# A nanobody and a recombinase domain, change by change

The target is a resolvase/invertase-type recombinase catalytic domain-containing protein from Zetaproteobacteria.

Target sequence: MLRPAFTQHLADTLLAGKHVNLISPHGRGRRQTLLDLETLLDDVVVRKIDLKREQNKWQSWLEDTLILSVQVIVIIHNFDVYFRSTIELDLERLSQQNNLTFLCIVEHEITHNVYSVQSIILPL

Starting nanobody (VHH), numbered sequentially along the chain: EVQLQASGGGLVQAGGSLRLSCAASRSIFSDYYNGWYRQAPGKQRELVASITKKGTTNYPDSVKGRFAISRDNAENTVYLQMNSLKPEDTAVYYCNTISSKGRDFWGQGTQVTVSS

Predicted complex (target, then binder):
Amino acid sequence: MLRPAFTQHLADTLLAGKHVNLISPHGRGRRQTLLDLETLLDDVVVRKIDLKREQNKWQSWLEDTLILSVQVIVIIHNFDVYFRSTIELDLERLSQQNNLTFLCIVEHEITHNVYSVQSIILPL
Amino acid sequence: EVQLQASGGGLVQAGGSLRLSCAASRSIFSDYYNGWYRQAPGKQRELVASITKKGTTNYPDSVKGRFAISRDNAENTVYLQMNSLKPEDTAVYYCNTISSKGRDFWGQGTQVTVSS
């Protein structure tokens, strides 16, 4: 595991139902840290979407996720590309549901979030 | 591909019991999340029981103590035991499974009707 203490803290935060923006500047090994995170999230439903590749599927993907109604940790890649879109408004509405916890992957801090979210910086 | 077959619904008197079954087309349940859901006419589909990969169960307050989810990995089957049934439990019941990669599979519904 590349960053065991950091990754465990991130996992604990998400499992506690706290929404996170993971600030991951390019080239910091985010891929391995997210793979390691998923090994710590081994008994909860994890669903992932990459907005650069799958933005046109957002509505159907979101509806499919909401139907589950169980605890779901949702990992949204490339969220900063679509900041201030209808996607952010959907997250605001959904952040009030007890069963969804968002991990939004961004390259730079987002300062105008419309819902309660913690910013966590991926360390060197 | 996973195919799910839900069965065991029917008409039952209030206070009675039913056991629903959800059979999978292949052995998957030890690695998967499983759930039972219901939808009454004019209402949204709601979760009534879930069991995690490690066997942790969860129930909403409306059915807690009356419903029990279980899994038989040898038979590739998930069950919902429903006891002390009430007319408000009348709905179409659905089962699902969710893979480790987050892909979900749904069975066809089975009707449960509880008469007063």

Every structure and outcome here comes from computer prediction, and none is a laboratory measurement.

## CDR2 and the target's aspartates

The first trial makes T56A in the binder's CDR2 loop, where the threonine only grazes target D43. The complex is predicted to be far looser than with the template, meaning the best design so far, here the starting one. The variant has no reliable placement on the target, so there are no new contacts to inspect. So light an original contact does not explain the loss.

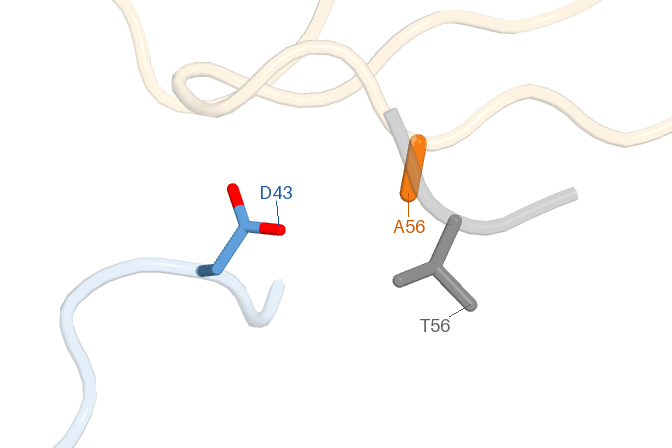
T56A beside target D43, with the old side chain in gray, the new one in orange and target residues in blue. Dashes in these pictures mark polar contacts in a single prediction; the text counts only contacts that most of the models share.

K54L replaces a lysine that forms a salt bridge with target D42, rests against target D43 and hydrogen-bonds to it through the binder's backbone. Predicted binding is severely impaired, and no dependable complex emerges. Leucine has the same backbone but no charge, so the likely cost is trading an ion pair for a greasy group beside two carboxylates.

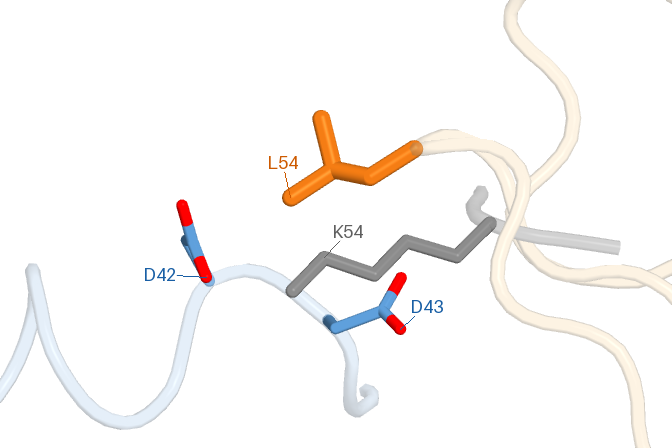
K54L with target D42 and D43.

## The surface from target D43 to L68

Y33D/I98S changes two binder loops at once. Y33 in CDR1 lies against target V45 and V70, while I98 in CDR3 lies against target V45 and L68. The variant's computed affinity drops sharply, and its position becomes uncertain. Small polar side chains probably cover these nonpolar residues poorly, although the trial cannot divide the loss between the changes.

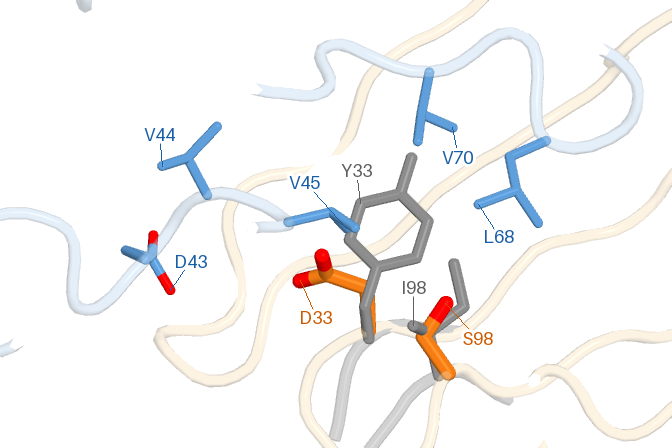
Y33D/I98S laid onto the template's pose, with target D43, V44, V45, L68 and V70.

In T52D/D104E, the threonine being replaced touches and hydrogen-bonds to target D43, and the aspartate rests on target L68. The target is expected to be bound far worse than by the template, with no trustworthy binding geometry. An aspartate at 52 could repel target D43, and the longer glutamate may fit badly. Either or both could be responsible.

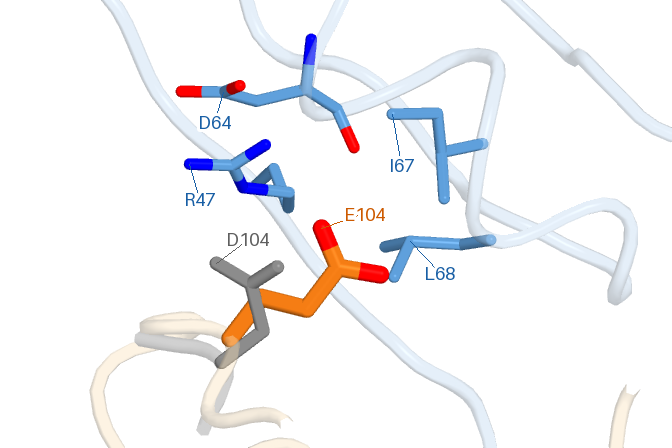
The D104E change of this pair, overlaid on the template's pose with target R47, D64, I67 and L68.

T52V alters that same hydrogen-bonding neighbour of target D43 on its own. The prediction puts affinity far down and offers no reliable arrangement of the two proteins. Valine is nearly threonine's shape, with a methyl in place of the hydroxyl, which suggests that the hydrogen bond matters more than simply filling the space.

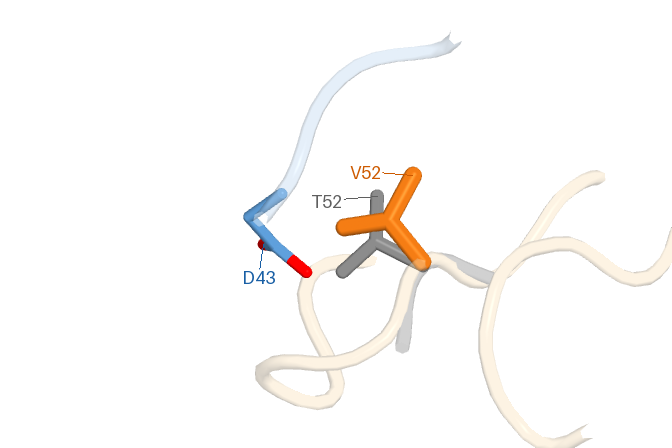
T52V superimposed on the template's pose next to target D43.

## CDR3 along the target's strand

G102V adds a side chain to a glycine whose backbone hydrogen-bonds to target R47. Compared with the template, it produces much looser predicted binding, and the binder finds no convincing position. Glycine can adopt backbone angles that branched residues resist, so valine may distort the loop that presents this bond.

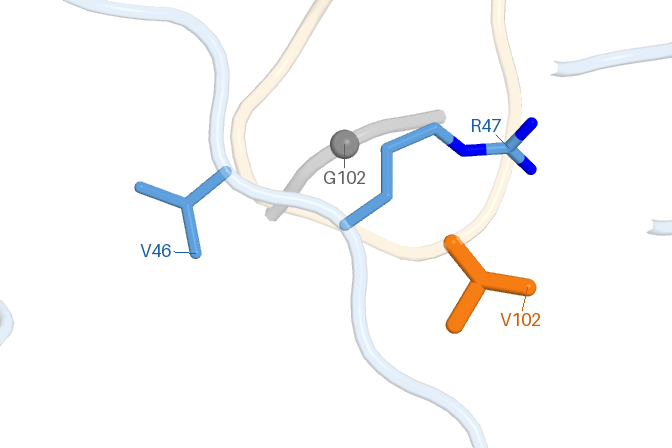
G102V laid onto the template's pose, with target V46 and R47.

I98D changes only the isoleucine that touches target V45 and L68. The modelled complex is likely far looser, and its contacts cannot be assigned with confidence. Stripping water from a carboxylate to press it against hydrocarbon is costly. A need for nonpolar contact here would also fit the earlier variant containing I98S.

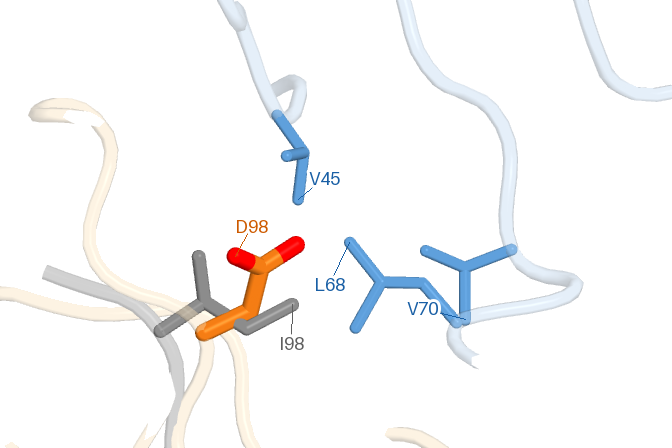
I98D overlaid on the template's pose among target V45, L68 and V70.

K101I replaces a lysine that just brushes target V46. Binding is predicted to be greatly impaired, with no credible docked structure. The lysine's faint contact gives no clear reason for this.

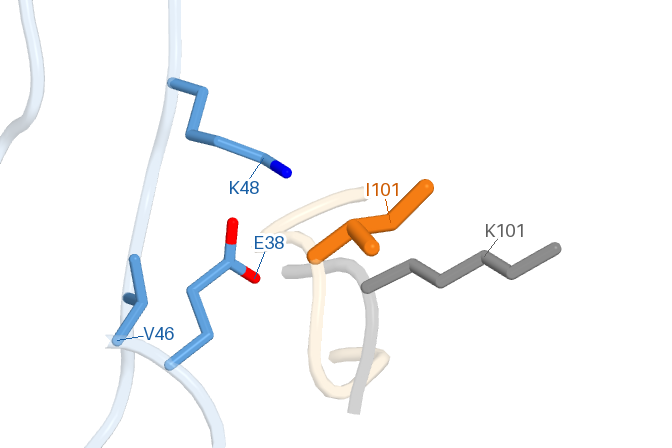
K101I with target E38, V46 and K48.

S99F puts an aromatic ring where the serine has no consistent contact with the target. Computed affinity increases, and this variant becomes the template. The new F99 only skims target R47, but binder D104 gains a salt bridge to that arginine. The benefit may therefore be indirect, with the ring settling CDR3 into a shape that brings the two charges together.

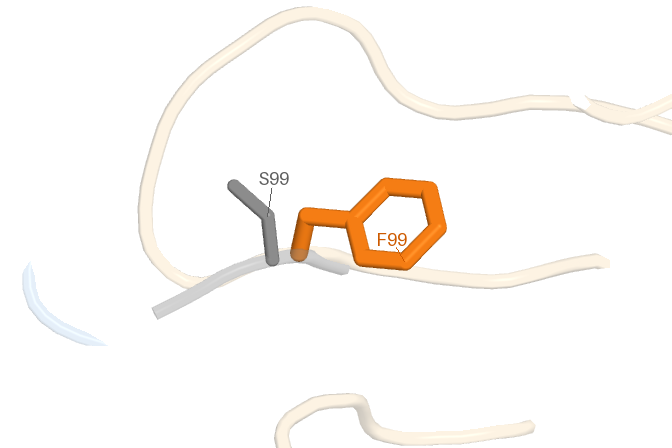
S99F, with no target residue close enough to be drawn.

S100G, made with F99 in place, removes a side chain that lightly touches target V46. The target is expected to be bound much worse than by the template, and the binder's placement is unreliable. Little direct contact is at stake, so added flexibility in CDR3 is a plausible cause.

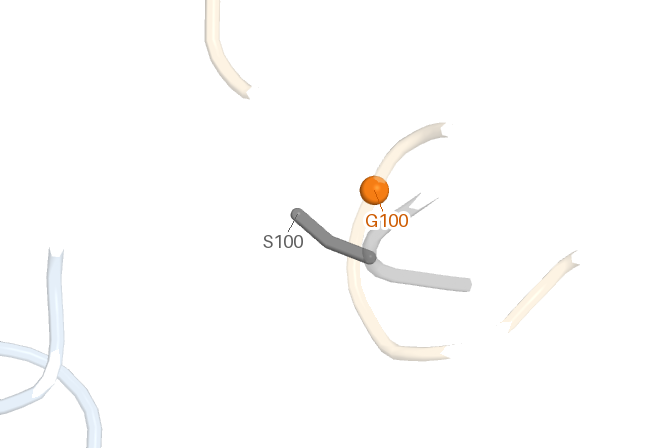
S100G, shown without target residues because none lies near enough.

## CDR2 and CDR1 near target V70 and D43

S50L enlarges a CDR2 serine that has only glancing contact with target V70. Predicted affinity falls steeply, leaving no well-defined complex. Leucine would suit a neighbouring valine chemically, so the difficulty may be a lack of room.

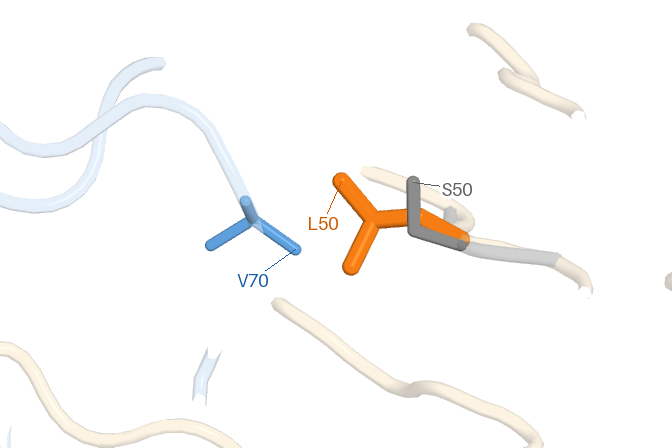
S50L laid onto the template's pose beside target V70.

S50I/D104R changes that serine again, along with the aspartate that now pairs with target R47 and rests on target L68. Together they produce far looser modelled binding and no dependable geometry. Isoleucine may crowd position 50, as suspected for leucine, while arginine would face a like charge on target R47. The two effects cannot be separated here.

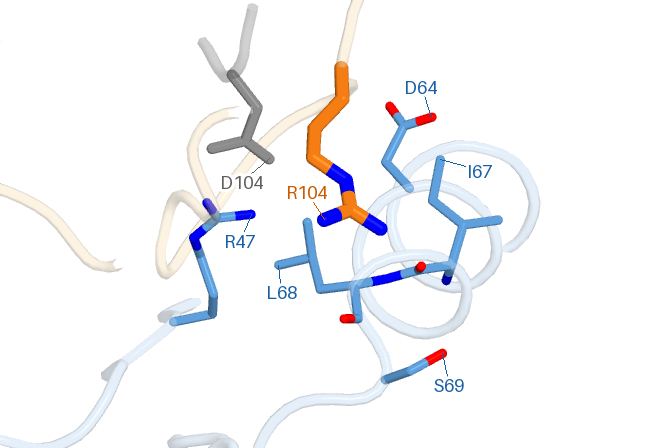
The D104R change of this pair, overlaid on the template's pose with target R47, D64, I67, L68 and S69.

T52K puts a long, positive side chain in place of the threonine that hydrogen-bonds to target D43. The complex is predicted to be looser than with the template. K52 still lies against target D43, but the hydrogen bond is gone, as is the one from binder K53's backbone to the same aspartate. Favorable charge may explain why lysine fares less badly than valine, yet this spot seems to prefer a short hydrogen-bond donor.

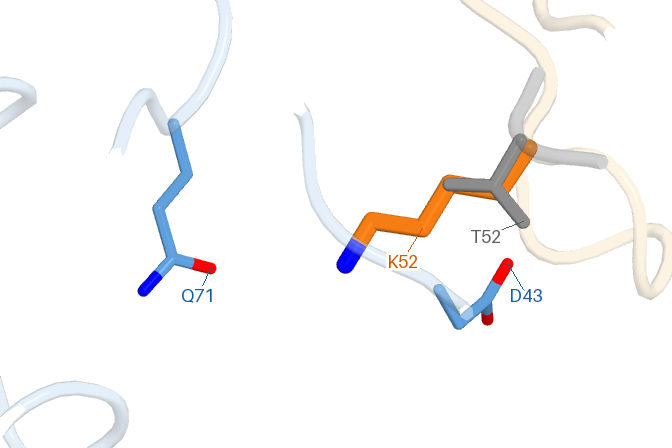
T52K with target D43 and Q71.

Y33F removes the hydroxyl from the CDR1 tyrosine. In the current template, this residue lies against target D43, V44 and V45 and hydrogen-bonds to the backbone of V44. Predicted binding improves, and Y33F joins S99F in the template.

F33 loses the hydrogen bond but keeps the same neighbours, and binder F99 gains a backbone hydrogen bond to target R47. The ring appears to be the useful part. A hydroxyl must give up water to bond within an interface, so it may have contributed little, and its removal may let the loops settle better.

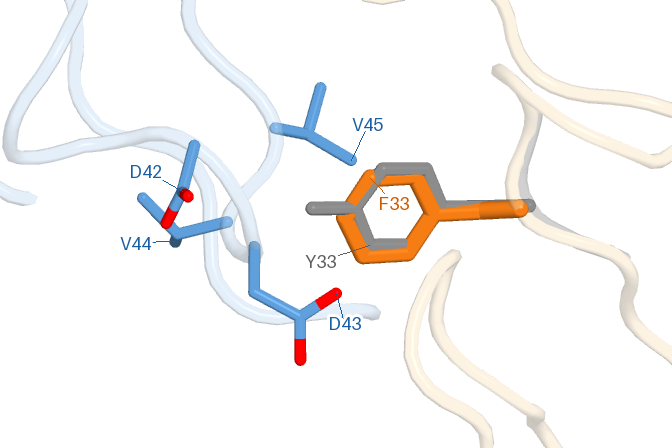
Y33F with target D42, D43, V44 and V45.

## CDR3 around target R47

S100L/R103L introduces two leucines. The serine makes only fleeting contact with target V44, V46 and R47, and the arginine with target R47. The variant's computed affinity increases, and both changes enter the template.

L100 now sits against target V44, and its backbone hydrogen-bonds to the backbone of target V46 and to target R47. L103 still hardly reaches that arginine. Elsewhere in the binder, F33 gains contact with target V70, K53 forms a salt bridge with target D42, and K101 hydrogen-bonds to the backbone of target E38. Leucine at 100 may seat the loop along the target's strand, while removing the charge at 103 may ease repulsion from target R47. Neither change is tested alone, so the gain belongs to the pair.

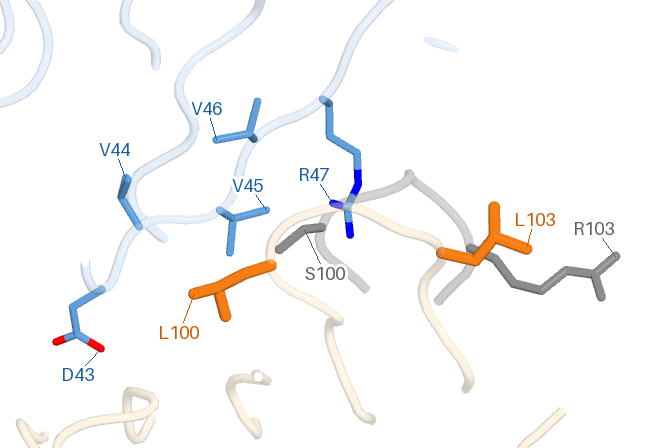
S100L/R103L alongside target D43, V44, V45, V46 and R47.

L103R/D104E restores arginine in place of the leucine that skims target R47, and lengthens the acidic residue that pairs with target R47 and touches target L68. The target is expected to be bound far worse than by the template, and no reliable complex is found. Glutamate appears in both this pair and T52D/D104E, hinting that length matters at 104 as well as charge. It is never isolated, however, and the restored arginine may contribute.

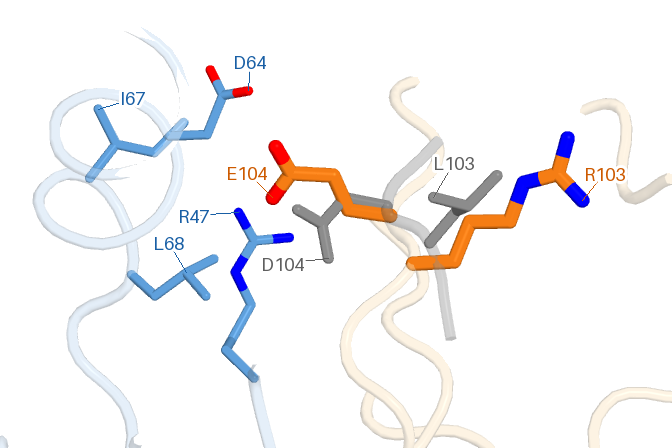
L103R/D104E with target R47, D64, I67 and L68.

## The interface as a whole

The best design overall carries Y33F/S99F/S100L/R103L. It is predicted to bind far better than the starting nanobody, and its interface is modelled with confidence.

Final sequence: EVQLQASGGGLVQAGGSLRLSCAASRSIFSDYFNGWYRQAPGKQRELVASITKKGTTNYPDSVKGRFAISRDNAENTVYLQMNSLKPEDTAVYYCNTIFLKGLDFWGQGTQVTVSS

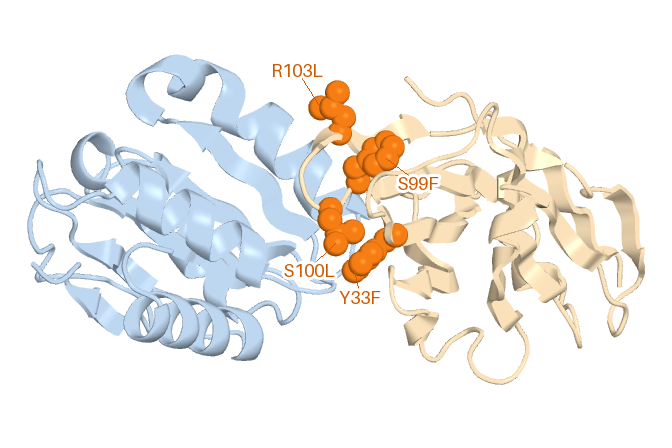
The whole final complex, with the target in pale blue, the binder in pale orange and the side chains that differ from the start as orange spheres.

Opposite target D42 and D43, the predictions favor a polar, positively charged CDR2, with a short hydroxyl-bearing threonine at 52 and lysines at 53 and 54. Over target V44, V45, L68 and V70, they favor nonpolar side chains: phenylalanine at binder position 33, isoleucine at 98 and leucine at 100, the last introduced together with leucine at 103. The binder's framework extends this surface, with Y37 on target L68, R45 on target I67 and L47 on target S69, although no trial tests those positions.

Along the target's strand, the predictions favor a CDR3 that offers backbone hydrogen bonds from positions 99, 100 and 102. That goes with phenylalanine at 99, lysine at 101 reaching target E38, glycine at 102, and aspartate at 104 paired with target R47.

The single changes they disfavor are loss of the hydroxyl at 52, alanine at 56, nonpolar replacements for the lysines at 54 and 101, negative charge at 98, glycine at 100, and added bulk at 50 or 102. Aspartate at 33 and replacements for D104 also look risky, though that evidence comes only from paired changes.